Student: The target is acetolactate synthase from Sporolactobacillus: MLRTIVATVSSGSNVLIRMTALMAKSAIRIESLHMQRSNTQENISRISMLVDVENERQTARYVNQLDRLVDVISVADMT

The starting nanobody, numbered sequentially along its chain, is: QVQLQESGGGLVQAGGSLRLSCAASGNIFSIFLMGWYRQAPGKEREFVAGIYSNGEIEYADSVKGRFTISRDNAKNTVYLQMNSLKPEDTAVYYCAVLVLVSPSELLYRQYWGQGTQVTVSS

Modelled complex:
Amino acid sequence: MLRTIVATVSSGSNVLIRMTALMAKSAIRIESLHMQRSNTQENISRISMLVDVENERQTARYVNQLDRLVDVISVADMT
Amino acid sequence: QVQLQESGGGLVQAGGSLRLSCAASGNIFSIFLMGWYRQAPGKEREFVAGIYSNGEIEYADSVKGRFTISRDNAKNTVYLQMNSLKPEDTAVYYCAVLVLVSPSELLYRQYWGQGTQVTVSS
């Protein structure tokens, strides 16, 4: 099933590495990932991920793990 | 469009070794992550190993010390050296890559290979 996860992060490539490492270890398929820099807040970016998961429980677990990462300000399933 | 070509699978006796290769080609701006996954019959797909553009490497606990991931950036190719193989390593092994497809939009996409069978006999 396809789910949209949206994260607000404070930093660039290092947080992206940590997020994708977590997804790899969870065996979550990424359909696409889009990163968008904030126009108004320096060093703030929005990362939108379209992921293919088996159920909403996998999504909730992944969102909870992402929320614990350094430089992740907020994250939610926005499907 | 990005294409992945996997090779190196086969039948091997327990304790033996195999080396898998996955070459990425097509319209590639840059590759952020290259990795290996596996799926045994009746089981969920699981992560095996991955290598990032900055050189960081990750392994599943079940393969640490036995498997080695490496890459050749000039060839856009990732390798998985599998040593001390066990019957429980029997699976279809998939290559996957996370590719920056649009640097102006900061858009990444994941592509998957067709899989290569690894069979470890006792």

Tutor: All structures and binding outcomes here are computed, not measured.

Student: What happens with L106S and Y108R in CDR3? L106 packs against target M35, Y108 against target L16 and L33, and their backbones hydrogen-bond to M35 and L33 respectively.

Tutor: Predicted affinity decreases sharply, and no reliable pose emerges. Removing two hydrophobic side chains probably undermines the pairing with the target's strand, though their effects can't be separated.

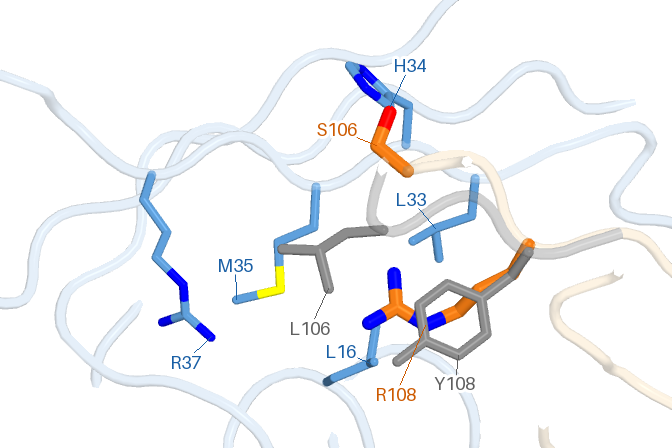
L106S and Y108R overlaid on the parent's pose near target L16, L33 and M35, with old side chains gray, new ones orange and target residues blue. Only one of the repeated predictions is pictured each time, with dashes for its possible hydrogen bonds; some don't hold up in repeat predictions, and the text doesn't count them.

Student: And L106R alone, at that M35 contact?

Tutor: It is a poorer predicted binder. Arginine only grazes target L33, H34 and M35, and the backbone hydrogen bond disappears. Leucine's packing may help hold the backbones together.

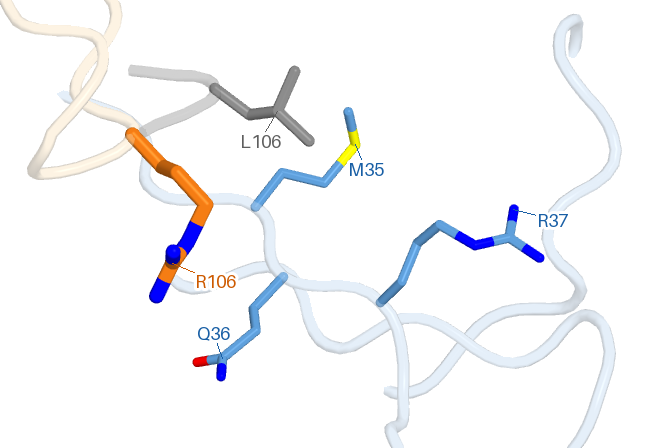
L106R beside target M35, Q36 and R37.

Student: What about L106I with L98K? L98, also in CDR3, rests on target T20 and I30.

Tutor: The predicted loss is large, with no dependable pose. Lysine may bury a charge, while isoleucine's branching could fit poorly against M35.

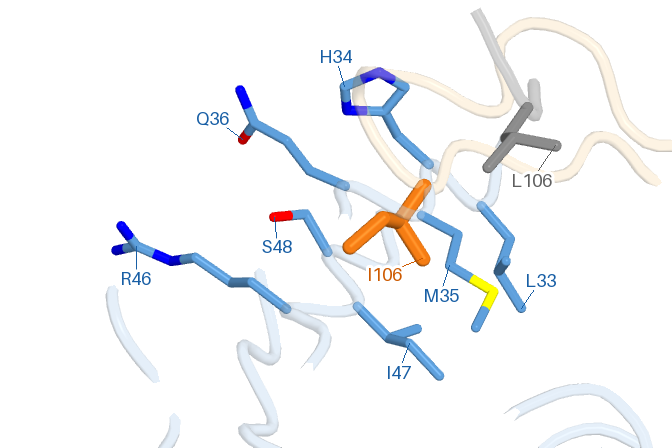
L106I overlaid on the parent's pose near target L33, H34 and M35.

Student: Suppose that leucine on T20 and I30 changes by itself, as L98E?

Tutor: This is predicted to diminish binding greatly, again leaving the pose uncertain. The largely nonpolar patch probably can't compensate for stripping water from a carboxylate.

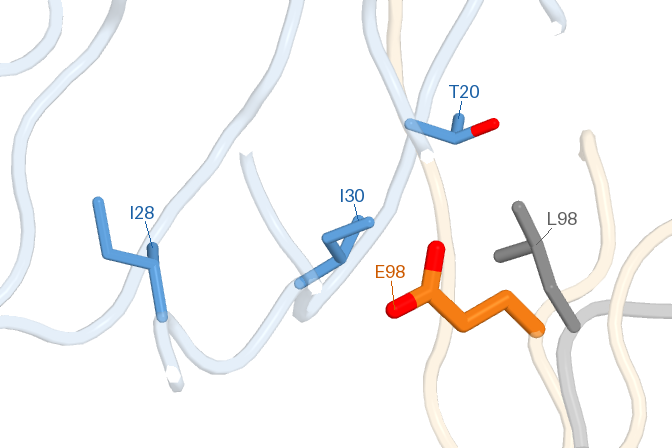
L98E overlaid on the parent's pose near target T20, I28 and I30.

Student: How about L98F with Y52L? In CDR2, Y52 covers target I17, T20 and A21 and hydrogen-bonds to A21's backbone.

Tutor: Predicted affinity is about unchanged, so the parent sequence stays. L52 keeps the packing without the hydrogen bond, and F98 meets target T20, M23 and L33. Both edits may be tolerated, or they may offset each other.

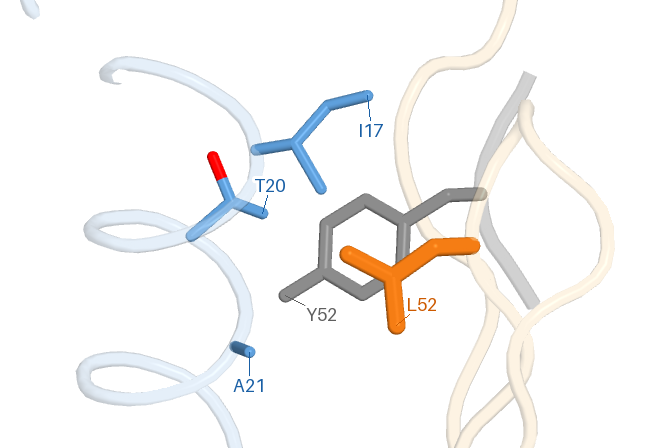
Y52L beside target I17, T20 and A21.

Student: What if that tyrosine on the helix becomes arginine, Y52R, along with L33R? The binder's L33, in CDR1, brushes target T20.

Tutor: The mutant is a far poorer predicted binder, with no trustworthy pose. Two positive charges probably suit this mostly nonpolar helix face badly.

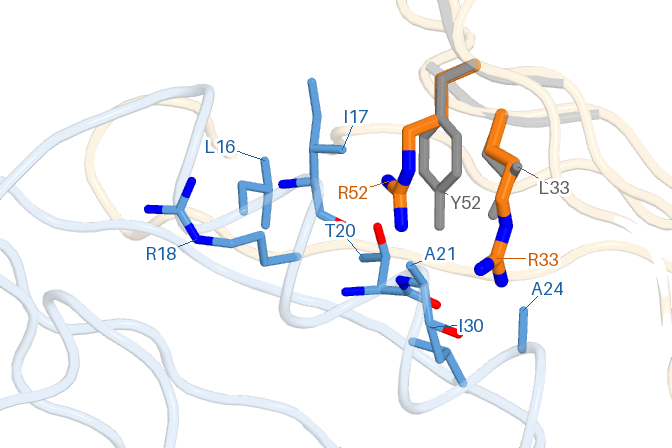
Y52R and L33R overlaid on the parent's pose near target I17, T20 and A21.

Student: And Y52L with Q110A? Q110, in CDR3, packs on target I30 and hydrogen-bonds to its backbone.

Tutor: Predicted affinity decreases. A110 still touches I30 and pairs with target E31's backbone, but L52 now packs only on A21. Reduced coverage of the helix may contribute.

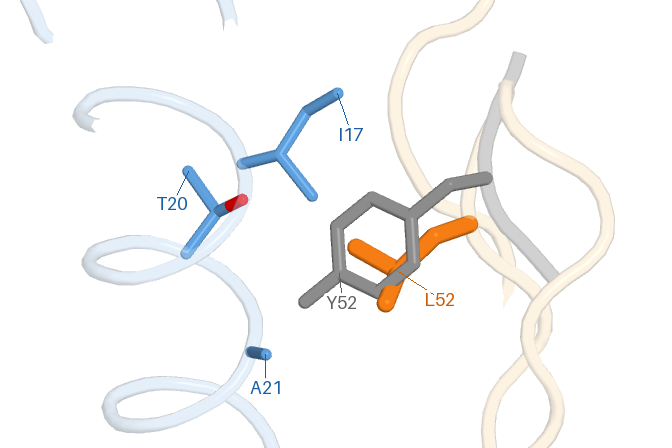
Y52L near target I17, T20 and A21.

Student: What do L98V and L107V do? L98 has its T20 and I30 contacts, and L107 in CDR3 leans on target H34.

Tutor: They give a predicted loss. V107 retains H34, but V98 makes no lasting contact, suggesting that valine is too short there.

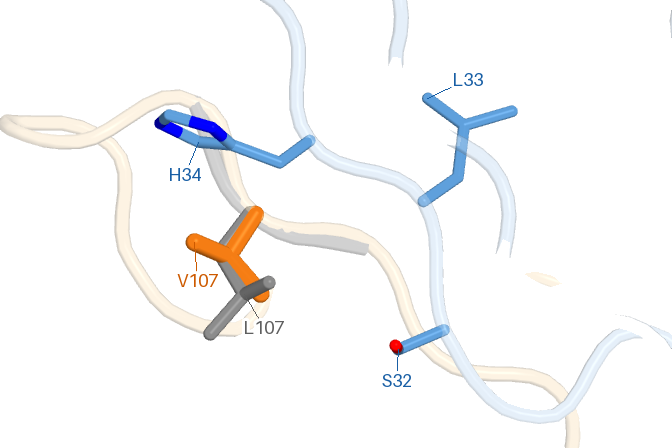
L107V beside target S32, L33 and H34.

Student: What about F32I in CDR1, where phenylalanine packs on target L16, I17 and T20?

Tutor: Predicted affinity increases, and this becomes the parent sequence. I32 only skims I17 and T20. Framework Y37 gains a hydrogen bond to target A24's backbone, but Y52 loses its bond to A21, and other packing is lost too. The contacts don't readily explain the gain.

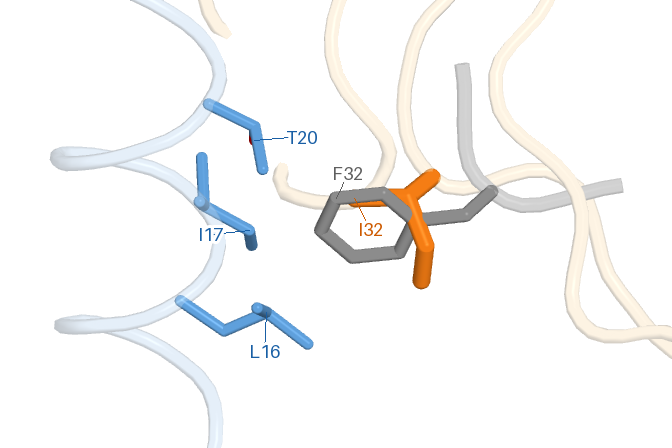
F32I beside target L16, I17 and T20.

Student: How do L98F and Q110M fare? Both old residues touch target I30, with L98 also on T20 and Q110 bonded to I30's backbone.

Tutor: The pair is predicted to boost binding, and both edits are kept. F98 spans target T20, I30 and L33, while M110 makes a backbone hydrogen bond with E31. The ring plausibly fills the space between helix and strand, but neither edit can claim the credit alone.

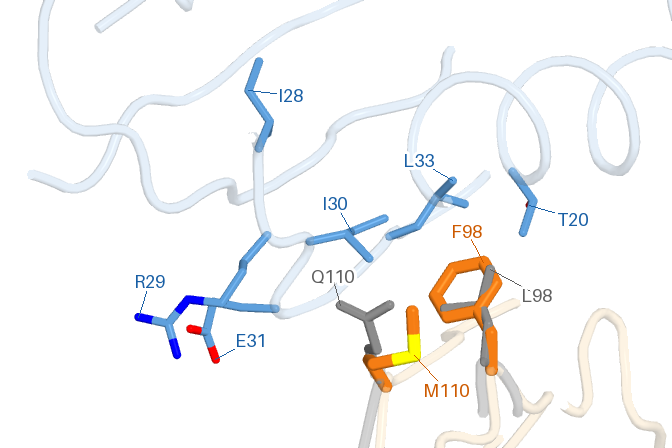
L98F and Q110M among target T20, I30, E31 and L33.

Student: And E58L with L106M? E58 in CDR2 now just grazes target A21 and K25, while L106 holds M35 and touches R37.

Tutor: Predicted affinity decreases steeply. L58 hardly touches A21, and M106 keeps M35 but loses R37. The binder's F98 also slips off target I30, and its L33 off T20, so the interface may be shifting.

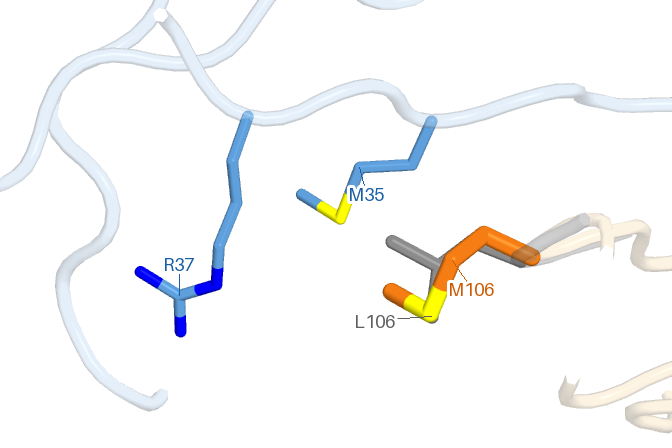
L106M beside target M35 and R37.

Student: What if E58L comes with L107Y instead? L107 now sits loosely by target S32, L33 and H34.

Tutor: There is no clear predicted change, and neither edit is kept. Y107 packs on S32 and H34, while L58 skims A21 and A24. Since E58L seems tolerable here, L106M is the likelier cause of the previous loss.

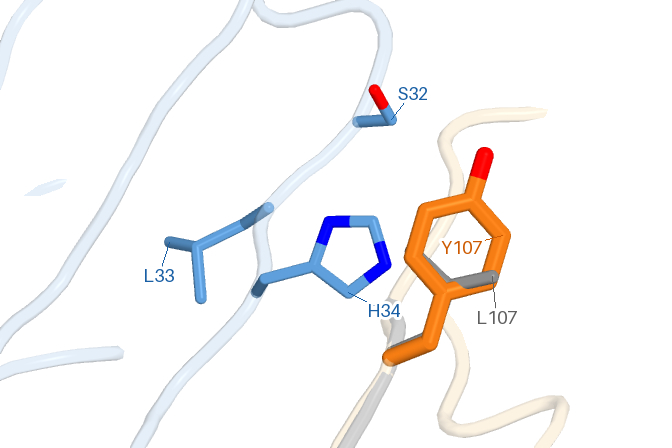
L107Y beside target S32, L33 and H34.

Student: And E58L with L33Y, where the binder's L33 now packs on target T20?

Tutor: That brings a large predicted loss. Y33 lands on target A24 instead, L58 makes little contact, and F98 loses I30. Tyrosine may be too bulky for this spot.

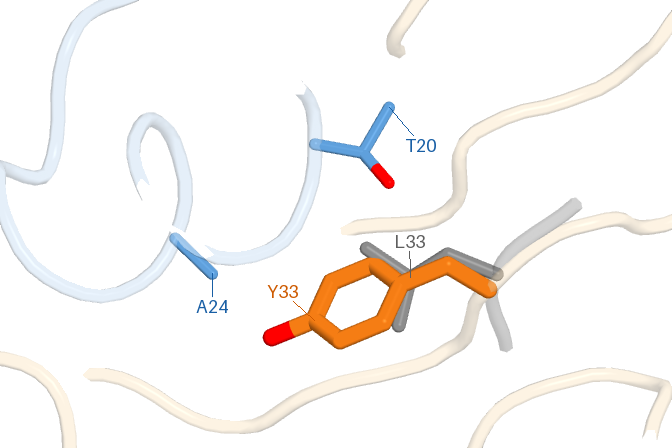
L33Y near target T20 and A24.

Student: What about E58L with Y52F? Y52 still covers target I17, T20 and A21.

Tutor: This is a better predicted binder and the new parent sequence. F52 keeps all three contacts, and L58 packs on target K25, presumably along its hydrocarbon stem. Tyrosine's hydrogen bond was already gone, so shedding the hydroxyl may help, though the edits aren't tested separately.

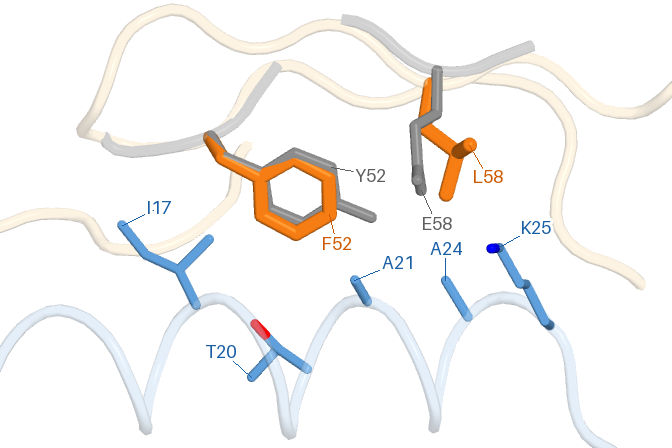
Y52F and E58L along target I17, T20, A21 and K25.

Student: How about N54W and L58W in CDR2? N54 touches target I17, and L58 has its K25 contact.

Tutor: They are predicted to diminish binding severely. W54 reaches I17 and T20 and W58 stays on K25, but the binder's I32 loses L16 and I17, and F52 loses I17. The large rings may displace their neighbors.

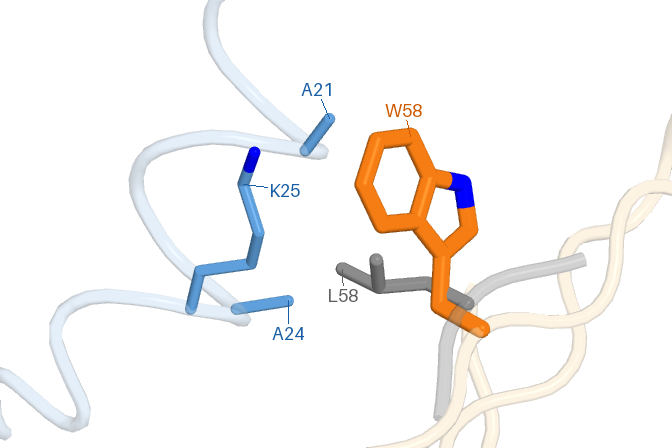
L58W beside target A21, A24 and K25.

Student: And F52I with L107K? F52 covers target I17, T20 and A21, while L107 brushes target S32 and L33.

Tutor: The result is a poorer predicted binder. K107 packs on H34, but I52 misses T20, and the binder's I32 and N54 both leave I17. A flat ring may fit the helix better, though lysine could contribute to the loss.

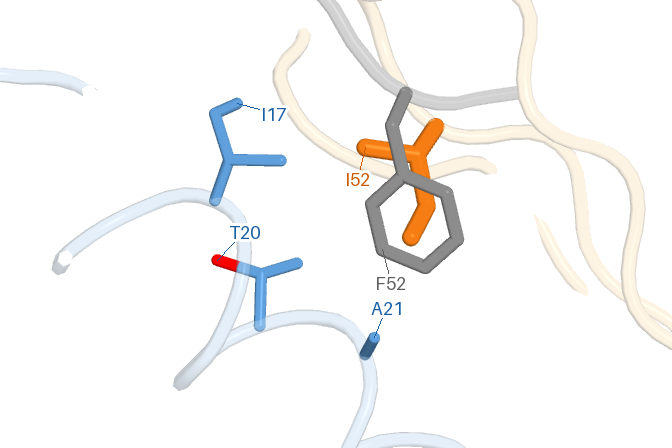
F52I beside target I17, T20 and A21.

Student: What happens if that ring regains its hydroxyl, F52Y, alongside R109I? R109 in CDR3 packs on target S32.

Tutor: Predicted affinity decreases markedly. Y52 keeps the same three helix contacts, while I109 scarcely reaches E31 and S32. Losing arginine's reach may matter, but so may the hydroxyl.

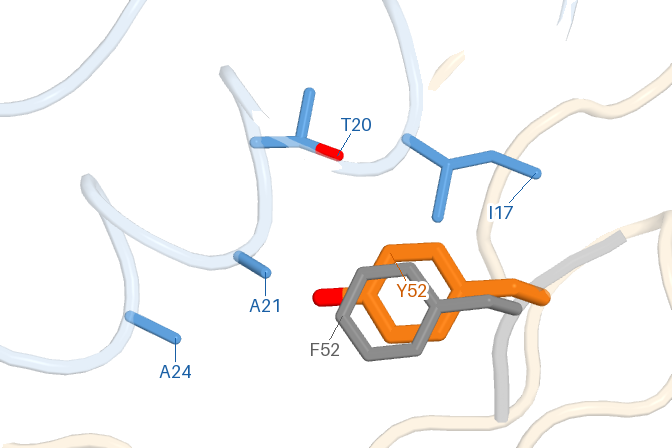
F52Y beside target I17, T20, A21 and A24.

Student: And S53Y with L106K? S53 in CDR2 grazes target I17, and L106 packs and hydrogen-bonds with M35.

Tutor: The predicted loss is large. K106 preserves both M35 interactions and Y53 finds no stable contact, while the binder's I32 loses L16 and I17. The bulkier Y53 may disturb the neighboring loop, or lysine's charge may be unfavorable near target R37.

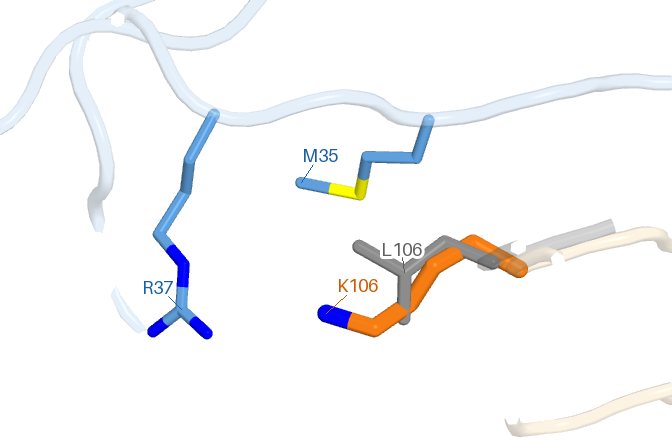
L106K beside target M35 and R37.

Student: Which design comes out best overall?

Tutor: The one carrying F32I, Y52F, E58L, L98F and Q110M, a far better predicted binder than the start, with a confidently modelled interface: QVQLQESGGGLVQAGGSLRLSCAASGNIFSIILMGWYRQAPGKEREFVAGIFSNGEILYADSVKGRFTISRDNAKNTVYLQMNSLKPEDTAVYYCAVFVLVSPSELLYRMYWGQGTQVTVSS

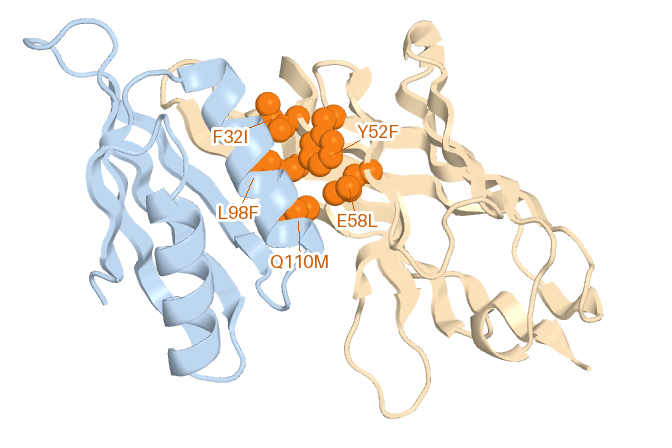
The final complex, with the target pale blue, the binder pale orange and side chains that differ from the start as orange spheres.

Student: So what does this target want from a binder?

Tutor: The predictions favor hydrophobic coverage of its helix and backbone pairing with its strand. On the helix, they favor binder I32 against L16 and I17, F52 across I17, T20 and A21, and L58 on K25. Position 98 suits a large nonpolar side chain, such as phenylalanine bridging target T20, I30 and L33.

Along the strand, binder L106, Y108 and M110 hydrogen-bond to the backbones of target M35, L33 and E31, while packing on M35, L16 and M23 respectively. The predictions favor keeping L106, since every mutant replacing it loses ground, and probably Y108 and R109, while position 107 seems more tolerant.

They disfavor a charged or short side chain at 98, arginines facing the helix, and extra bulk at binder positions 33, 53, 54 and 58. Most of those warnings come from paired edits, so the blame on any one position is tentative.